# Minibinder variants against a Victivallales sensor domain protein

The target is the transcriptional regulator LacI/GalR-like sensor domain-containing protein from Victivallales.

Target sequence: MNTYTRLFLESHSMSAQKSQAIVRRIADEIRRGEHGDTGSAFMTVREICDEFGVSLVTAQRIVNQLKTAGLLSRSGKRLNIAARQFTPSGPRRAGVLVTNIDNPFFSRLLNAVELAGRRRGIEIISAGSNYDPDHEARQLEMLAGSGADGFLICPAHDSKSAPVLNALKLPFVLVGRRVAGVDADVVMVNDFEAGRMAAAHLFEQGCRDFIYLGISHFLDDMRGRGFSFELHERGIALGPERCVWVNLAGDDNTLPGRVRELCGGRRTGVFCYHDLLALRMLRAARLCGLEIPREVSIVGVDDLPAAAEAFPSLSSISYPIQQIAENALEMLLRRSERSFAGAGAVNYLDPSLVIRESSHEIPDGPAVSQGRRII

Starting binder sequence: MKPEERTSLYAFIELHRKNGNPRSQRLIKKLLTDPEFAAELAAQGFFSEKDLAVVRYWRPIYEAE

Co-folded model of the target and the binder:
Amino acid sequence: MNTYTRLFLESHSMSAQKSQAIVRRIADEIRRGEHGDTGSAFMTVREICDEFGVSLVTAQRIVNQLKTAGLLSRSGKRLNIAARQFTPSGPRRAGVLVTNIDNPFFSRLLNAVELAGRRRGIEIISAGSNYDPDHEARQLEMLAGSGADGFLICPAHDSKSAPVLNALKLPFVLVGRRVAGVDADVVMVNDFEAGRMAAAHLFEQGCRDFIYLGISHFLDDMRGRGFSFELHERGIALGPERCVWVNLAGDDNTLPGRVRELCGGRRTGVFCYHDLLALRMLRAARLCGLEIPREVSIVGVDDLPAAAEAFPSLSSISYPIQQIAENALEMLLRRSERSFAGAGAVNYLDPSLVIRESSHEIPDGPAVSQGRRII
Amino acid sequence: MKPEERTSLYAFIELHRKNGNPRSQRLIKKLLTDPEFAAELAAQGFFSEKDLAVVRYWRPIYEAE
Repeated sequence: MNTYTRLFLESHSMSAQKSQAIVRRIADEIRRGEHGDTGSAFMTVREICDEFGVSLVTAQRIVNQLKTAGLLSRSGKRLNIAARQFTPSGPRRAGVLVTNIDNPFFSRLLNAVELAGRRRGIEIISAGSNYDPDHEARQLEMLAGSGADGFLICPAHDSKSAPVLNALKLPFVLVGRRVAGVDADVVMVNDFEAGRMAAAHLFEQGCRDFIYLGISHFLDDMRGRGFSFELHERGIALGPERCVWVNLAGDDNTLPGRVRELCGGRRTGVFCYHDLLALRMLRAARLCGLEIPREVSIVGVDDLPAAAEAFPSLSSISYPIQQIAENALEMLLRRSERSFAGAGAVNYLDPSLVIRESSHEIPDGPAVSQGRRII
Repeated sequence: MKPEERTSLYAFIELHRKNGNPRSQRLIKKLLTDPEFAAELAAQGFFSEKDLAVVRYWRPIYEAE
């Protein structure tokens, strides 16, 4: 190969490198929105020639590469922006930390977050804290070491989680509850309204005697307060002896004895912190020989699949899990952007009540496994 | 109010006092304008000392509005 032929081939190679640099520049400009939104008209081939000082052949190569990358489309003789608006600054992998893997609510939440993440190009990795703030800290370190660059966190504790959360260097969103001493974005459900709706429903069904059945992990919870407030508005004081606190981690079989002490006169309305506890209450009432809903009416929270399958079927507060997942990821993306500095935002979502056999006597009619939903 | 004193009740009042549904606004009004009601809820075990401090913090703000 002679010297002239070699120089010609090297000159052609330099032209291909120039077109690749122009492609990268234009691609970055499109992704930043500098050429308009999806559907906006892009430069003509002639304009590319003039702007970048390239031949018609080179401009056409640039256009073809941008079309192959999905950034441009052709409609007739016009080129249009085909890219969805995309910012590269959001997290590529989000760590999701939940509290209790044994509660199916959290597996449903994780599934919803994973689906929402896939639609956004965000990989999801997950772990559990089992309500232990020290384990929560270790799990957040593990998720970060596994390549998480942002977090969705169901806090292990409403105050003891604060030191580890305030020490985090990555963006995060809290899900389900706030943590005292932490200024962070949060997605919550209006649990005051959940408790209020449960009380109103049980009162309207004829209950005049009431029990709140709680768990010992979270006393700072608006569910019980909403329940107590609505009863108070209806002239019923819920005394401390009517609040029963259960440890779900143990094999606590004292509940039937408490049911015998507290129920059996008039129709008693029981609001349970969540469905797992409500299912224990269903069993306890049946062991005591009480008719449900006639003697004891029961409402839970979470609307687990087991609620519909229980006998009697369980009335339950339903959370908008899909919207929680969508909103939490959107908030994480916004927090990850440099331009969204500032105080933590609070996103409140409304619950609904699904009425079933455990709180509503349905006269002769078809069985309804899902129940009737109230908003 | 210090961030570590901002309970779930604080967040509820902050969010709903002006733009909440009518039932949430009735609760907030009663909590902030009837100190005996807030004390009764505390005696029943539903309000902590931090929650009573939250009520005391919001009361003058609410009354000024």

All structures and binding outcomes here are a computer model's predictions, not measurements.

1. What does F46L do in the loop after the binder's third helix? It gives a better predicted binder, which becomes the current lead. Phe46 lies against the target's Gly224, Arg225, Ser228, Leu238 and Cys243, while leucine keeps the Ser228 contact and a backbone hydrogen bond to Arg225. Reduced packing does not explain the gain, though binder Ser8 adds a hydrogen bond to target Arg225.

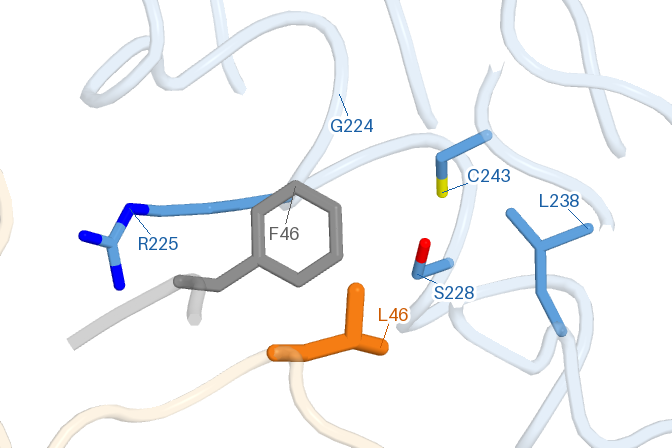
F46L is shown with the old side chain gray, the new one orange, and target Gly224, Arg225, Ser228, Leu238 and Cys243 blue. In every panel, a dashed line is a polar contact in that particular model; the discussion ignores those that don't recur across predictions.

2. How do F12Y in the first helix and E40Q in the third fare together? Predicted binding is about the same, so the current lead stays. In a shifted pose, binder Tyr12 keeps target Met222 but loses Phe192, and Gln40 gives up glutamate's hydrogen bond to target His232. New contacts from binder Lys30 and Gln44 may compensate.

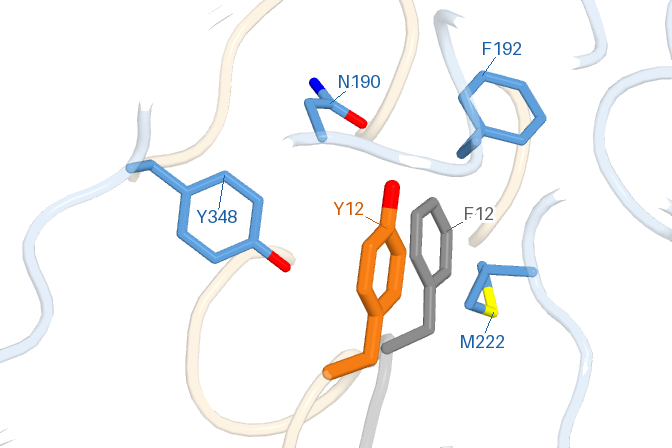
F12Y appears beside target Asn190, Phe192, Met222 and Tyr348.

3. What about R23W in the second helix with F47K in a loop? This candidate is a far poorer predicted binder. In the current lead, Arg23 forms a salt bridge with target Glu193, and Phe47 grazes target Arg225. The candidate cannot be placed reliably on the target, so contacts cannot show which change is responsible.

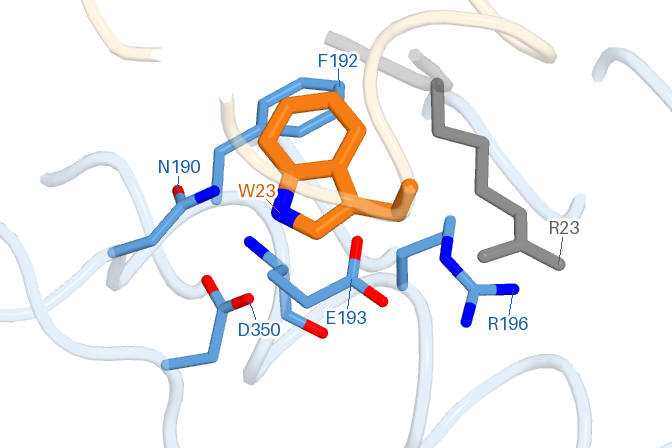
R23W is overlaid on the earlier pose, near target Phe192, Glu193 and Arg196.

4. Does R6M, in the binder's opening loop, matter? It makes a far better predicted binder and is carried forward. Arginine only brushes target Ala180 and methionine has no lasting contact, so local contacts do not explain the result. The benefit may be indirect, as binder Leu9, Leu27 and Lys30 gain packing against target Met222, Arg196 and Phe229, respectively.

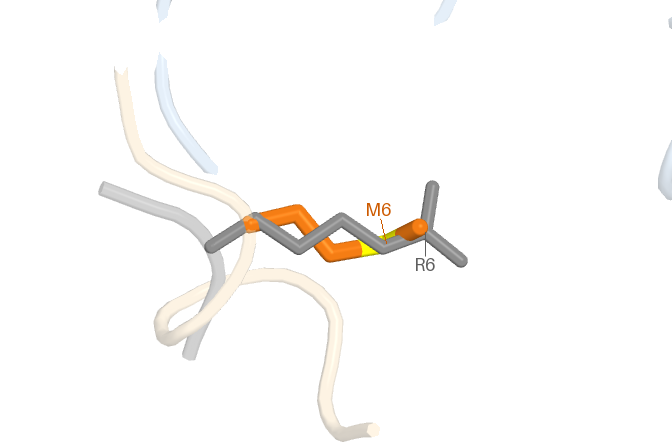
R6M is shown with the old binder overlaid on the new pose and no target residue close enough to draw.

5. What follows from L41W in the third helix and D51Q in the fourth? The result is a much poorer predicted binder, with no dependable placement. In the current lead, Leu41 rests against target Phe229 and His232, and Asp51 pairs with target Arg225. Tryptophan may crowd its site and glutamine lacks the charge for a salt bridge, but their effects cannot be separated.

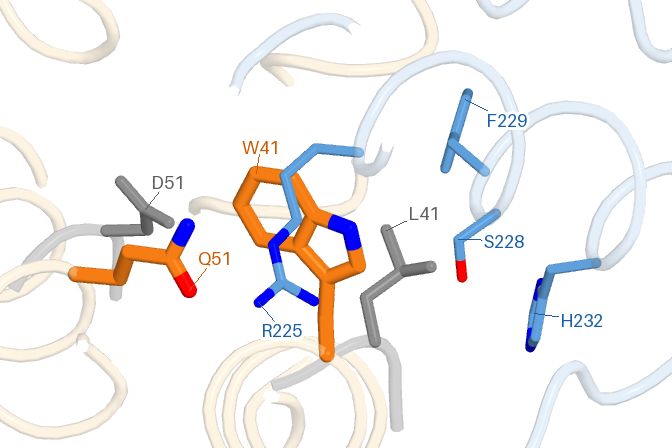
L41W and D51Q appear with target Arg225, Ser228, Phe229 and His232.

6. And if L46Q is combined with D51W? Again the candidate is a far poorer predicted binder whose position is uncertain. Binder Leu46 by now sits among target Tyr212, Gly224, Ser228, Cys243 and Trp245, a largely nonpolar patch that probably suits glutamine less. Losing binder Asp51's salt bridge could matter as well.

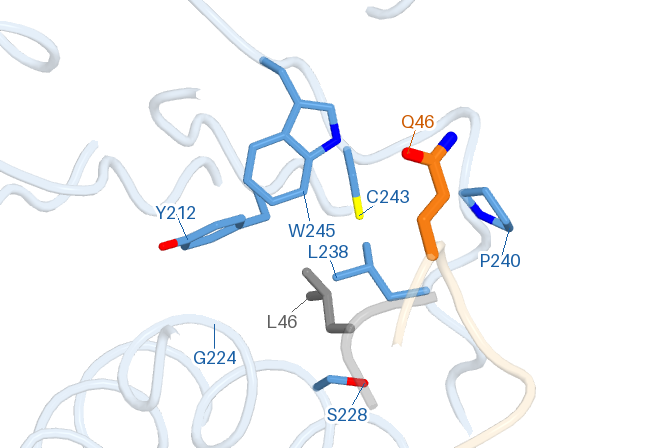
L46Q is overlaid on the earlier pose, among target Tyr212, Gly224, Ser228, Cys243 and Trp245.

7. How does R23W do alone? It is a poorer predicted binder than the current lead. Tryptophan still touches target Arg196 but loses the salt bridge to Glu193. The binder shifts, and its Ser8 and Leu9 leave target Met222, suggesting that the bulky ring disturbs the wider fit.

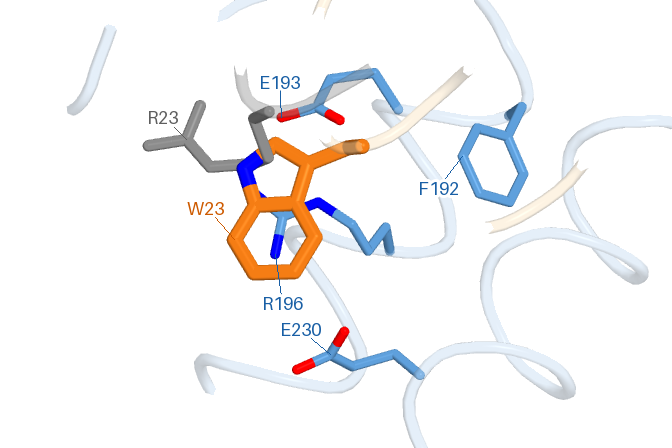
R23W is drawn beside target Phe192, Glu193, Arg196 and Glu230.

8. What does A11D bring to the first helix? A poorer predicted binder results. Like alanine, aspartate lies against target Arg178, but in the shifted pose it is binder Glu14 that gains a salt bridge there. Binder Leu27 and Leu31 lose contact with target Arg196 and Phe229, respectively, which may outweigh that gain.

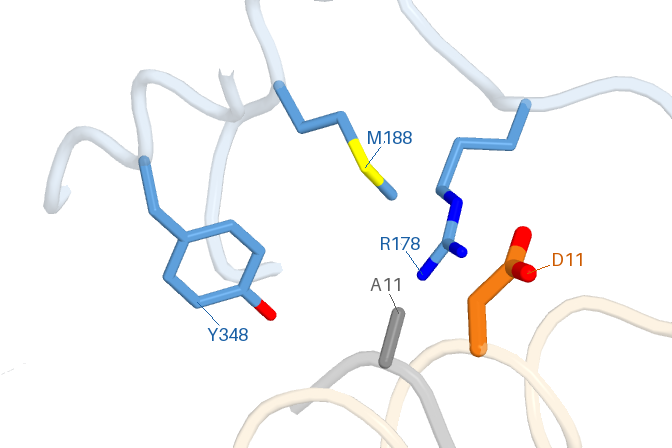
A11D is shown with target Arg178, Met188 and Tyr348.

9. What happens when the third helix takes F37Y and E40K? The pair makes a much poorer predicted binder. Tyrosine keeps phenylalanine's contacts with target Phe229 and His232 but loses Glu233, while lysine only skims His232, where glutamate makes a hydrogen bond. The added hydroxyl, the reversed charge or both could be responsible.

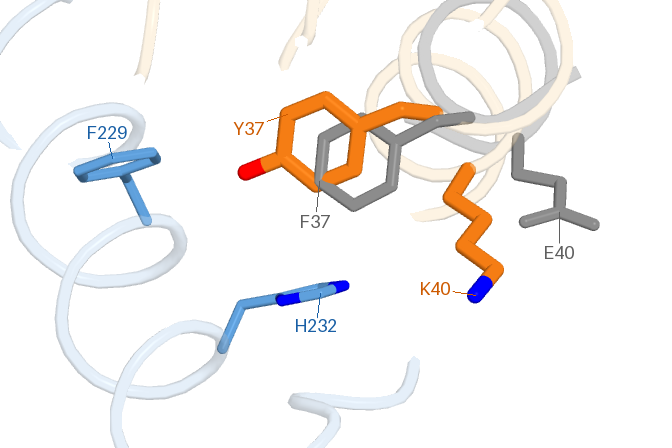
F37Y and E40K appear near target Phe229 and His232, with the old binder overlaid on the new pose.

10. How does A11D fare alongside L27F in the second helix? This candidate is a better predicted binder, and both changes enter the current lead. The pose shifts, and binder Asp11 now forms a salt bridge with target Arg178. Binder Phe27 keeps leucine's contacts with target Phe192 and Phe229 and trades Arg196 for Met222. Since A11D alone is unfavorable, phenylalanine seems to make the difference, perhaps by fitting its aromatic neighbors and repositioning the aspartate.

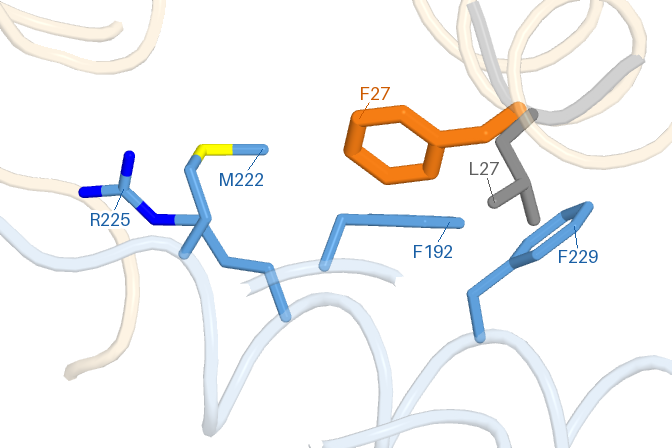
L27F is shown among target Phe192, Met222, Arg225 and Phe229, with the old binder overlaid on the new pose.

11. What is the effect of R23A? Predicted binding hardly moves, and the change is not kept. Binder Arg23 has already lost its salt bridge and sits near the like charge of target Arg196. Alanine retains contact with Arg196, so the long side chain appears dispensable.

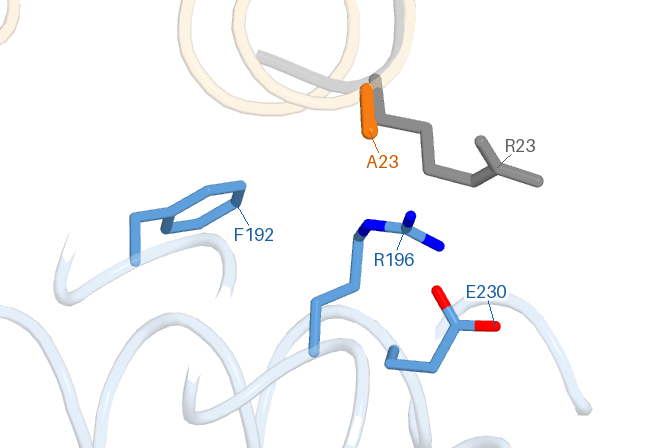
R23A appears beside target Phe192, Arg196 and Glu230.

12. Where do L15P in the first helix and L46R take the design? They yield a far poorer predicted binder. Binder Leu15 touches target Met188, Val346 and Tyr348, whereas proline reaches only Tyr348 and tends to disrupt helices. Binder Arg46 keeps the backbone hydrogen bond to target Arg225 but loses Tyr212 and Trp245. Either change could account for the decline.

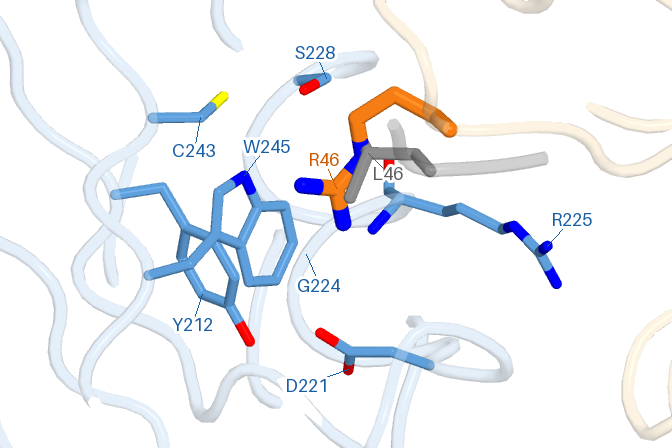
L46R is drawn with target Tyr212, Gly224, Arg225 and Trp245.

13. What if R23A comes with E40L? The combination is a better predicted binder and becomes the current lead. Binder Ala23 only lightly touches target Phe192, Arg196 and Phe229. Binder Leu40 grazes target Leu238 and, like the glutamate it replaces, His232. Because R23A alone is neutral, E40L probably supplies the gain, at least in this pairing, though such faint contacts do not explain it.

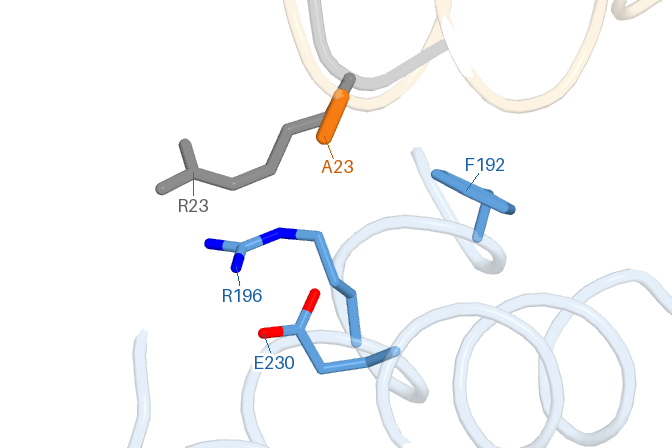
R23A is shown near target Phe192, Arg196 and Glu230.

14. How do the loop changes T7K and L46D work out? Together they give a poorer predicted binder. Where threonine only brushes target Asp220, lysine rests against it and forms a salt bridge with Asp158. Binder Asp46 keeps target Trp245 and the backbone hydrogen bond but no longer lies against Gly224 and Arg225. A charge in this patch may cost more than the new bridge returns, although neither change is tested alone.

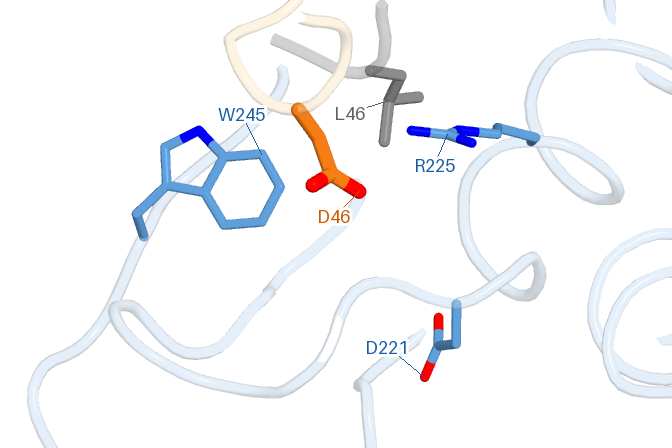
L46D appears with target Asp221, Arg225 and Trp245, with the old binder overlaid on the new pose.

15. What does F27N do? It produces a much poorer predicted binder. Asparagine still reaches target Phe192 and Phe229 but loses Arg225, and binder Met6 leaves target Arg178 and Ala180. A small polar amide is probably a weak substitute for a ring on this aromatic surface.

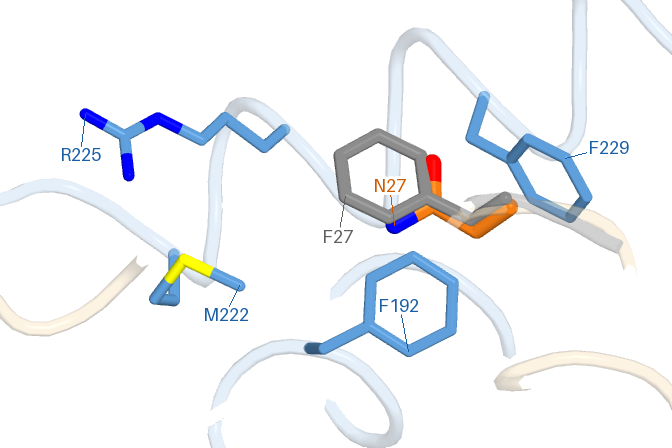
F27N is drawn among target Phe192, Met222, Arg225 and Phe229.

The best design overall is candidate 13, which carries R6M, A11D, R23A, L27F, E40L and F46L. It is a far better predicted binder than the start, with a confidently modelled interface.

Final binder sequence: MKPEEMTSLYDFIELHRKNGNPASQRFIKKLLTDPEFAALLAAQGLFSEKDLAVVRYWRPIYEAE

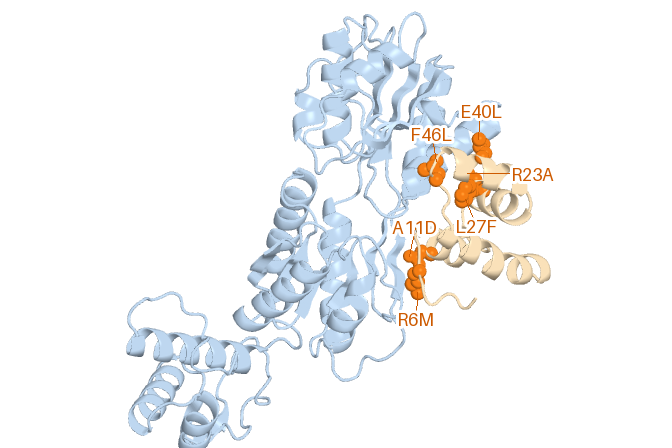
The whole final complex shows the target in pale blue, the binder in pale orange, and side chains that differ from the start as orange spheres.

For this target, the predictions favor a nonpolar center, with binder Phe27 against target Phe192 and Phe229, and Leu46 by target Gly224 and Trp245. Binder Phe12, Leu15 and Phe37 extend that surface to target Met222, Tyr348 and His232, respectively. Around it, binder Asp11 and Glu14 pair with target Arg178, Asp51 with target Arg225, and Arg26 with target Glu233, though Asp11 is favored only alongside Phe27. The predictions also prefer methionine at binder position 6 and leucine at 40 together with alanine at 23, for less clear reasons.

They disfavor asparagine at binder position 27 and tryptophan at 23. Polar or charged residues at 46, proline at 15 and removal of the charge at 51 also look best avoided, although that evidence comes only from paired changes.